The target is a DUF6664 domain-containing protein.

Target sequence: MAKDLSFSTFLDEYDTDFFDYLSKTSTACHSETRYKELTEKIKTLYEQYPNVRKVLDVDRPCELSAEECTALSEVLKCKNEIANLELKEVYFKGCIDCVSYLKKLSIL

Starting nanobody, numbered sequentially along its chain: QVQLQESGGGLVQPGGSLRLSCAASGFPIENSTMSWVRQAPGEGREWVSDIAPPLGSTYYADSVKGRFTIARDNVKNTLYLLMDSLKSDDTAVYYCARHVELWHLGQSRDYWGQGTQVTVSS

Predicted starting complex, target first:
């Protein structure tokens, strides 16, 4: 018998809250030493270069000096590494959830 | 479900003080950027203050710096805004907000409370 192709995804359990599911899963990395190191580096850069924070987090355009542009680049590198830590958590959560999904479909 | 419920607003004299509370449920308050945002009659929403994870770094709009203090209580899962030296210009509905970013997806979402009215009048 062919599988029921109208099957609901795991998102049906989470309904319109897929964003919330991902954001909750991502917070698992907040306790990691590397996450804390990266956020401390961003805080230090923002204290030294307040205009960089205005551009990135307050969404307020302003002119940046060459030195401030270098700091902006460093903050972006930190944010990208943080995002990779978060993505890793989402990836492994997807692996775990797949087991439950396959059981629901009677494949396992 | 994420829920935010503000309280502590009211009528106060100029120069007075008030403490706003925002009870949060559905998420640990320390895991998200939490904000106070206010809206005066006939105006757009004005950002007031943030507290950011995980270090609890705080930021303030210039109009309130030195007079307002944002704080959180992770045990009670509650955000606070301590307002001192209130002026008539501070009259507004004050909203508690949660900001979440999924950076790699270029997506963000804001969650809002219902607001609490603060009125500063002689």
């Amino acid at each position: 018998m062919a599988k029921d192709l109208s099957f609901s995804t795991f998102l049906d359990e989470y309904d319109t809250d897929f964003f919330d599911y991902l954001s909750k899963t991502s917070t698992a990395c907040h306790s990691e030493t590397r996450y804390k190191e990266l956020t401390e580096k961003i805080k230090t850069l923002y204290e030294q270069y307040p205009n960089v924070r205005k551009v990135l987090d307050v969404d307020r355009p302003c002119e940046l000096s060459a030195e401030e542009c270098t700091a902006l680049s460093e903050v972006l590198k930190c944010k990208n590494e943080i995002a990779n830590l978060e993505l890793k958590e989402v990836y492994f959560k997807g692996c775990i959830d797949c087991v439950s999904y396959l059981k629901k479909l009677s494949i396992l | 479900q994420v829920q935010l419920q503000e309280s502590g607003g009211g009528l106060v004299q100029p120069g007075g003080s008030l403490r706003l509370s925002c009870a949060a449920s559905g998420f640990p308050i320390e895991n998200s950027t939490m904000s106070w945002v206010r809206q005066a009659p006939g105006e757009g929403r004005e950002w007031v203050s943030d507290i950011a994870p995980p270090l609890g770094s705080t930021y303030y709009a210039d109009s309130v710096k030195g007079r307002f203090t944002i704080a959180r209580d992770n045990v009670k899962n509650t955000l606070y805004l301590l307002m001192d030296s209130l002026k008539s210009d501070d009259t507004a509905v004050y909203y508690c907000a949660r900001h979440v970013e999924l950076w790699h997806l270029g997506q963000s979402r804001d969650y809002w409370g219902q607001g609490t009215q603060v009125t500063v009048s002689s």

Every structure and outcome here is a computed prediction, not a measurement.

## Mutant 1: R109->G

Problem: Binder R109, in CDR3, lies against target F19 and forms a salt bridge with D20. What is your verdict on R109->G: a help, a hindrance, or neither for predicted binding?

Solution: A large hindrance, so the starting design remains the current lead. No convincing bound arrangement emerges, probably because glycine supplies neither the charge nor the packing surface.

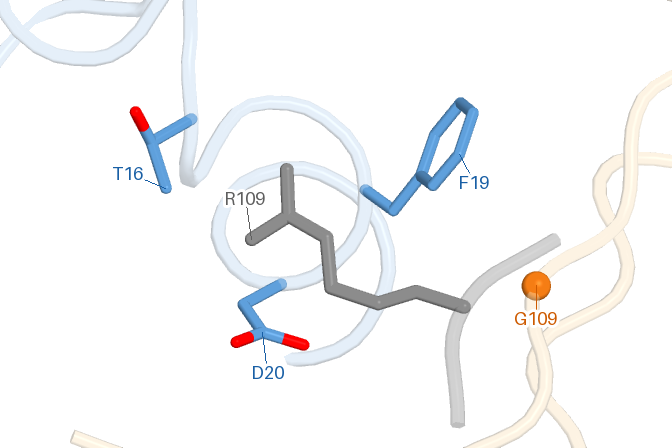
R109->G near target T16, F19 and D20, with the old side chain gray, the new one orange and target residues blue. In every panel, a dashed line is a polar contact in that particular model; the text goes by what most predictions agree on, which may be fewer bonds.

## Mutant 2: H104->F

Problem: Binder H104, in CDR3, touches target A83, N84 and L87, and hydrogen-bonds to N84. Does H104->F make a better predicted binder?

Solution: Yes, and it becomes the current lead. F104 meets target E86, L87 and V90, while binder L102 leaves target L22. Covering this largely nonpolar helical patch seems worth more than the hydrogen bonding given up.

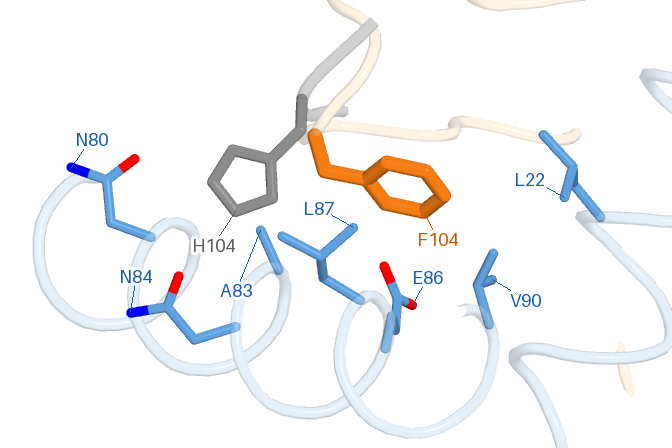
H104->F among target A83, N84, E86, L87 and V90.

## Mutant 3: A52->R

Problem: Binder A52, in CDR2, has no consistent contact with the target. Does A52->R cost us any predicted binding?

Solution: No, modelled binding improves, and the mutation is kept. R52 forms a salt bridge with target D57, which apparently outweighs sitting near the positive target R53 and losing that residue's bridge to binder D50. Binder P54 and L55 also pick up target H30 and K36, respectively.

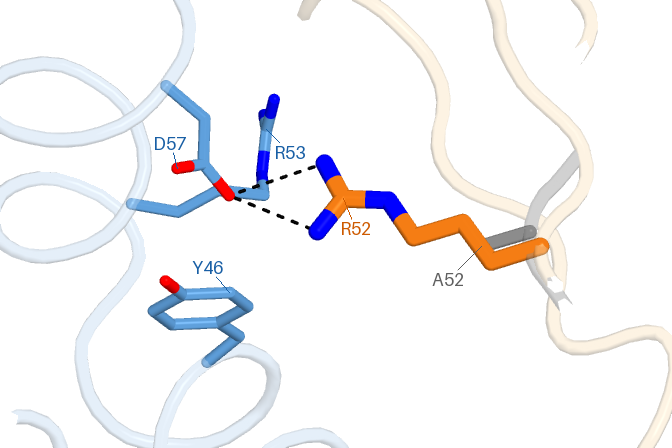
A52->R with target Y46, R53 and D57.

## Mutant 4: Y59->S/R109->S

Problem: Binder Y59, in CDR2, rests on target K43, Y46 and R53, while binder R109 pairs with target D17 and D20 and touches F19. Which is expected to bind more tightly, Y59->S/R109->S or the current lead?

Solution: The current lead, by far. The mutant cannot be placed reliably on the target. Serine is probably too short to replace either residue, though we cannot divide the blame.

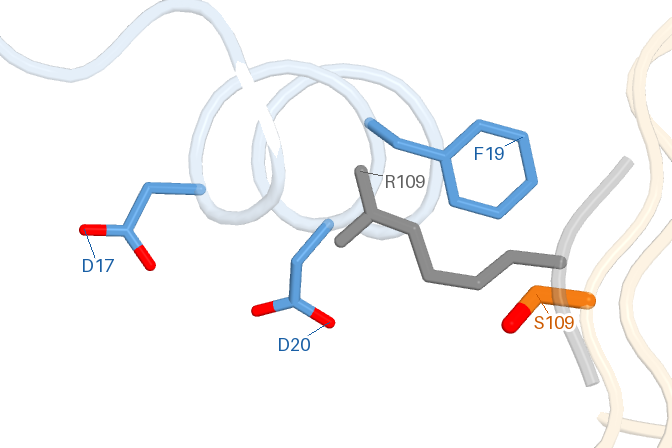
R109->S beside target D17, F19 and D20.

## Mutant 5: R52->K/F104->L

Problem: Binder R52 pairs with target D57, and binder F104 covers target E86 and L87. Is R52->K/F104->L predicted to enhance affinity, reduce it or leave it alone?

Solution: Predicted affinity falls sharply. K52 retains the salt bridge, L104 still touches target L87, and binder W103 and L104 gain backbone hydrogen bonds to target E86. We might suspect the missing aromatic ring, but this pair alone cannot establish that.

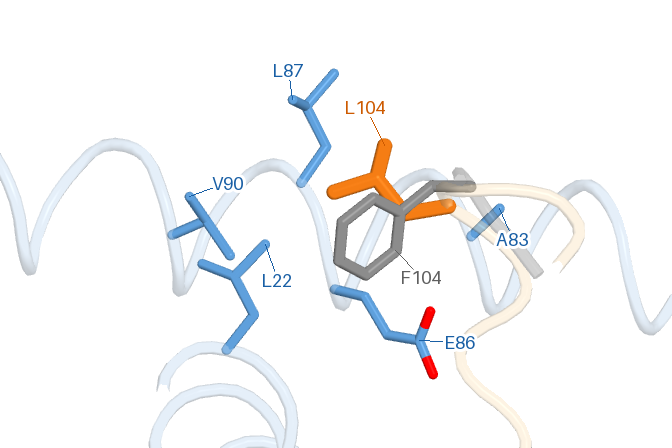
F104->L near target A83, E86, L87 and V90.

## Mutant 6: R52->W/P53->S

Problem: In the binder's CDR2, R52 bridges to target D57 and P53 leans on target H30. Can R52->W/P53->S be expected to out-bind the current lead?

Solution: No, it falls far short. W52 trades the bridge for contact with target I42 and Y46, and S53 only grazes target H30 and Y35. Binder P54 loses target H30 and T39, and CDR3 contacts shift. The lost charge, a looser loop or both could be responsible.

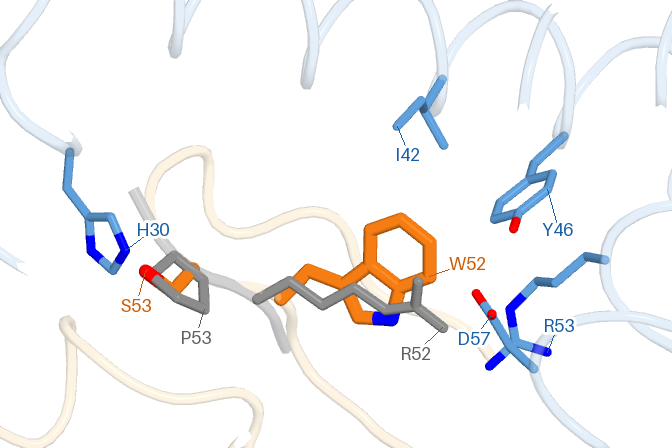
R52->W/P53->S with target H30, I42, Y46 and D57.

## Mutant 7: R52->K

Problem: Binder R52 sits near target R53 while pairing with target D57. Is R52->K alone a help, a hindrance, or neither for modelled binding?

Solution: Neither, really, and the current lead keeps arginine. Lysine makes the same bridge, although binder L55 loses target K36. Either positive side chain seems to serve, which points to F104->L as the likely trouble in mutant 5.

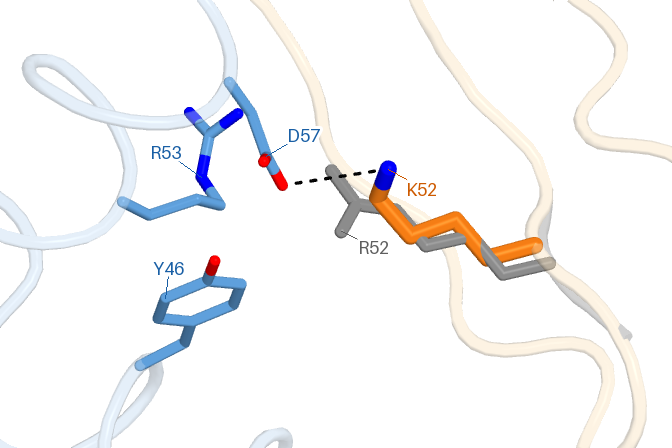
R52->K beside target Y46, R53 and D57.

## Mutant 8: L55->H

Problem: Binder L55, in CDR2, lies along target K36, T39 and E40. Does L55->H give us a better binder in the prediction?

Solution: No, a worse one. H55 keeps those neighbors and adds hydrogen bonds to target T39 and the K36 backbone. However, binder P53 and P54 lose target H30, and binder W47 loses target R53. Accommodating the polar ring may disturb more packing than its hydrogen bonds repay.

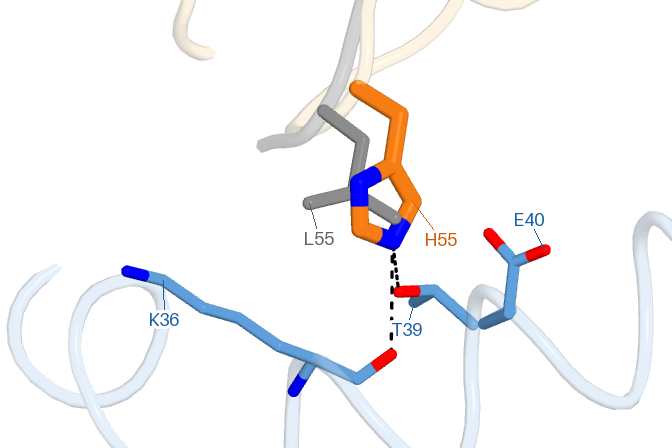
L55->H against target K36, T39 and E40.

## Mutant 9: P53->L

Problem: Binder P53 contacts target H30. Does P53->L cost anything in computed binding?

Solution: Yes, a great deal. L53 merely brushes target H30 and Y35, and binder P54, L55 and Y59 lose target H30, K36 and Y46, respectively. Proline's rigid backbone probably shapes CDR2, which could also help explain mutant 6.

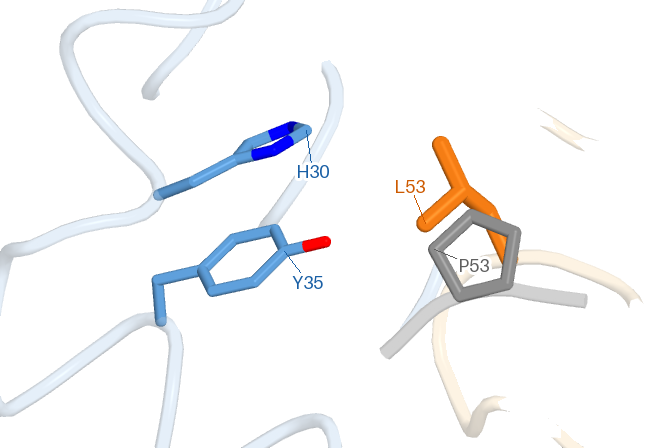
P53->L near target H30 and Y35, with the old binder superimposed on the new pose.

## Mutant 10: N31->D/P54->M

Problem: Binder N31, in CDR1, touches target T27, and binder P54, in CDR2, touches target H30, Y35 and T39. How would you categorize the predicted effect of N31->D/P54->M: affinity-enhancing, reducing or neutral?

Solution: Affinity-enhancing, as modelled, and both mutations enter the current lead. D31 keeps target T27 and adds packing and a hydrogen bond to H30. M54 lies on target H30 and Y35. Binder L55 exchanges target K36 for K43, while binder W47 and P53 lose target R53 and H30, respectively. A carboxylate suits histidine and flexible methionine suits aromatic rings, so either mutation could deserve the credit.

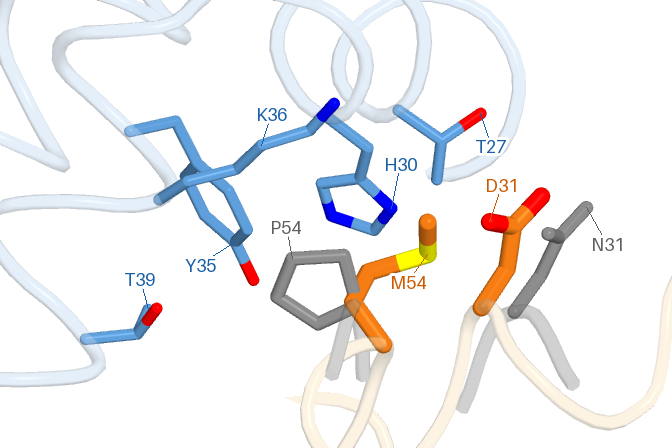
N31->D/P54->M with target T27, H30, Y35 and T39.

## Mutant 11: W103->Y/Q107->Y

Problem: In the binder's CDR3, W103 nestles against target L76, K79 and A83 and hydrogen-bonds to N80, while Q107 touches target F19. Can W103->Y/Q107->Y beat the current lead in predicted binding?

Solution: No, it falls short. Y103 keeps target K79 and A83 but exchanges L76 and N80 for I82 and E86. Y107 still touches target F19. The shift along the helix makes position 103 the likelier cause, though the mutations are not separated.

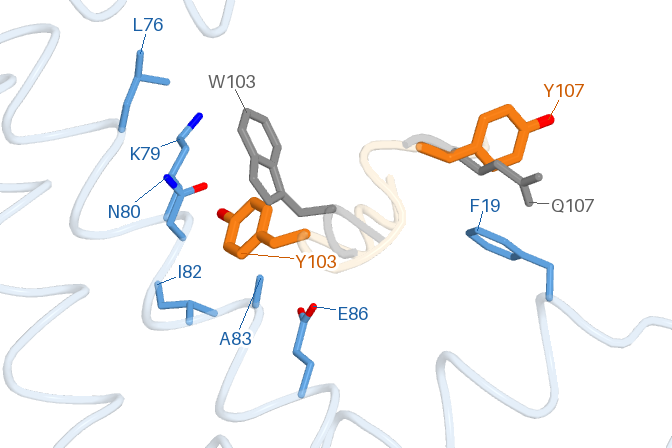
W103->Y/Q107->Y among target F19, L76, N80, I82 and E86.

## Mutant 12: Y59->I

Problem: In the current lead, binder Y59 rests against target R53. Should we expect Y59->I to help binding, hinder it, or do neither?

Solution: It is predicted to hinder binding greatly. No dependable pose appears, so we have no new contacts to inspect. A short, branched side chain may be a poor substitute for a flat ring against arginine.

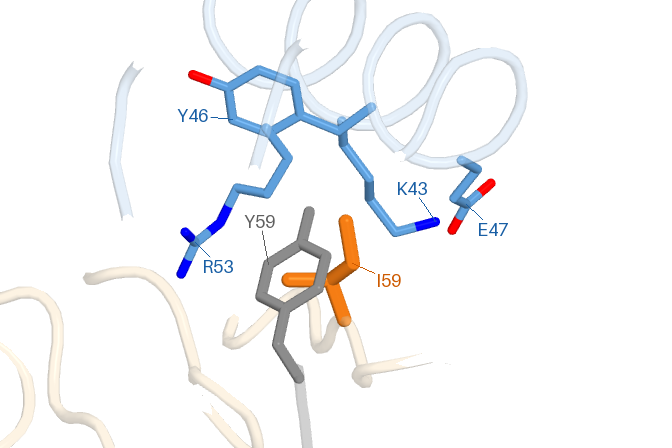
Y59->I near target K43, Y46, E47 and R53.

## Mutant 13: W103->I/R109->N

Problem: Binder W103 engages target L76, K79, N80 and A83, and binder R109 engages target D17, F19 and D20. Does W103->I/R109->N improve the modelled binder?

Solution: No, it makes a much worse one. I103 moves from target L76 and N80 toward I82 and E86. N109 keeps target F19 but forms no salt bridges. Both the smaller side chain at 103 and the missing charge at 109 plausibly contribute.

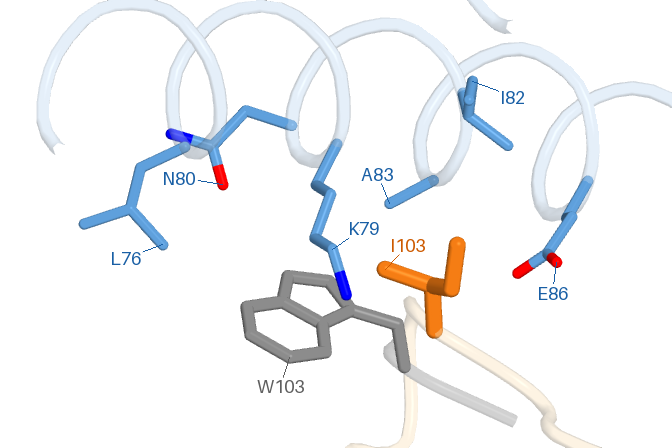
W103->I with target L76, K79, N80, I82, A83 and E86.

## Mutant 14: L102->F

Problem: Binder L102, in CDR3, fits against target F19, L22 and S23. Is there a price in predicted binding for L102->F?

Solution: Yes, computed binding weakens. F102 touches the same residues, while binder F104 loses target E86 and binder D62 gains a salt bridge to target K54. These contacts offer no clear explanation, though the larger ring may crowd the site.

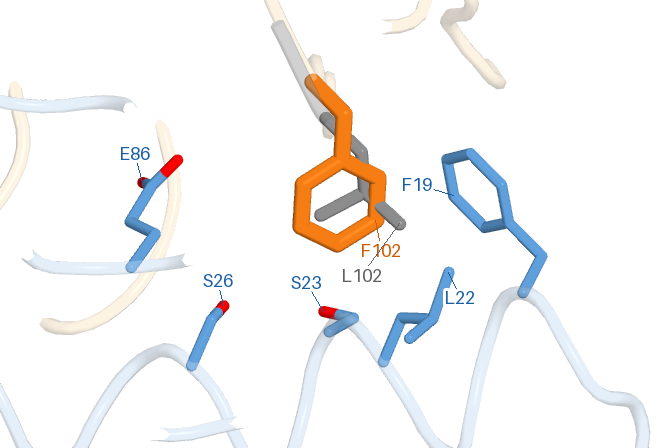
L102->F beside target F19, L22, S23 and E86.

## Mutant 15: Y59->E

Problem: Return to binder Y59 and its contact with target R53. Which has the tighter predicted binding, Y59->E or the current lead?

Solution: The current lead, by a wide margin. E59 forms a salt bridge with target K43 but approaches the negative E47. Binder D31 loses target H30, and binder M54 loses target Y35. The new bridge apparently cannot offset the missing ring, the repulsion and the shifted contacts.

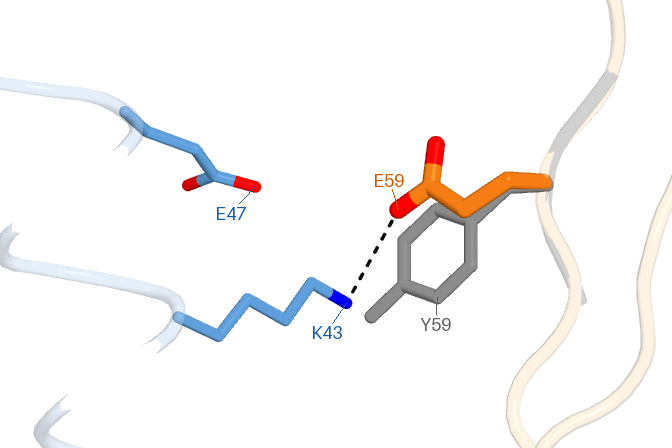
Y59->E near target K43 and E47, with the old binder superimposed on the new pose.

## Mutant 16: S108->Y

Problem: Binder S108, in CDR3, only skims target F19. Would you class S108->Y as enhancing, reducing or neutral for predicted affinity?

Solution: Neutral, and serine stays. Y108 also makes only glancing contact with target F19, so its extra bulk probably goes unused.

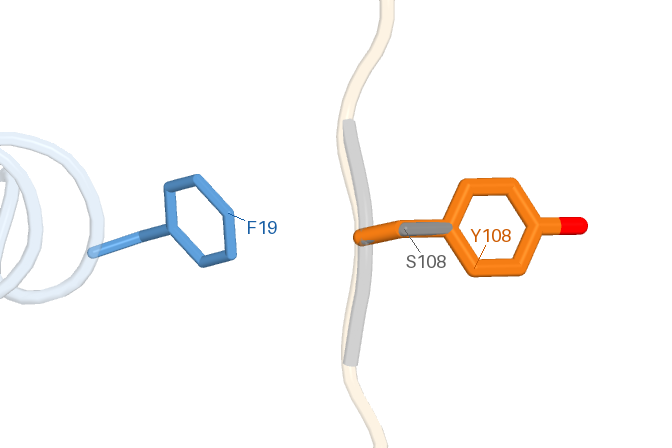
S108->Y beside target F19.

## Mutant 17: Y59->R

Problem: The ring of binder Y59 lies against target R53. Can Y59->R out-bind the current lead in the prediction?

Solution: No, it trails far behind. R59 puts a positive charge near target R53, and binder L55, S57 and W103 lose target E40, K43 and L76, respectively. Repulsion may contribute, but isoleucine and glutamate also fare badly, suggesting that the tyrosine itself matters.

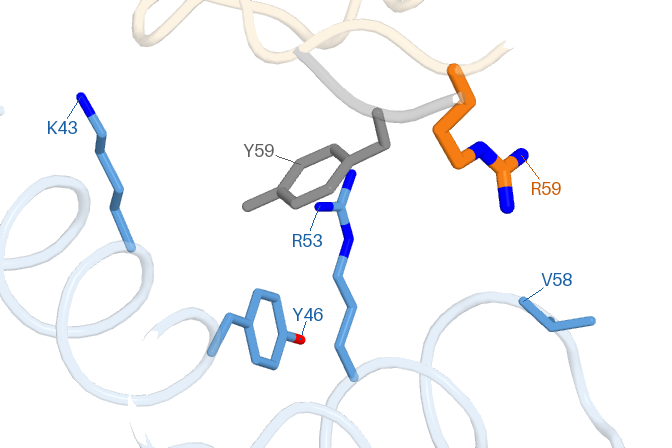
Y59->R with target K43, Y46, R53 and V58.

## What the predictions favor

The best design overall is mutant 10: QVQLQESGGGLVQPGGSLRLSCAASGFPIEDSTMSWVRQAPGEGREWVSDIRPMLGSTYYADSVKGRFTIARDNVKNTLYLLMDSLKSDDTAVYYCARHVELWFLGQSRDYWGQGTQVTVSS

It carries N31->D/A52->R/P54->M/H104->F and is predicted to bind far better than the start, with moderate confidence in the modelled interface.

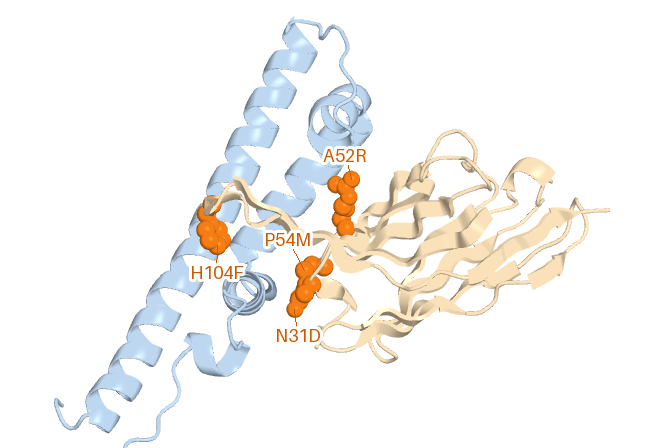
The whole final complex, with the target pale blue, the binder pale orange and side chains that differ from the start as orange spheres.

In the binder's CDR3, the predictions favor well-fitted nonpolar side chains against the target's helices: leucine at 102 on target F19 and L22, phenylalanine at 104 on target E86 and L87, and probably tryptophan at 103, reaching target L76 and N80. They also favor arginine at 109, opposite target D17 and D20.

In CDR2, they favor a positive charge at 52 for target D57, proline at 53, leucine at 55, and tyrosine at 59 against target R53. Binder D31 and M54, around target H30, are supported only as a pair.

The predictions argue against removing the charge at binder position 109, replacing P53 or Y59, enlarging L102 or shrinking F104. Above all, they discourage trading snug packing for a new hydrogen bond or salt bridge, as at binder positions 55 and 59.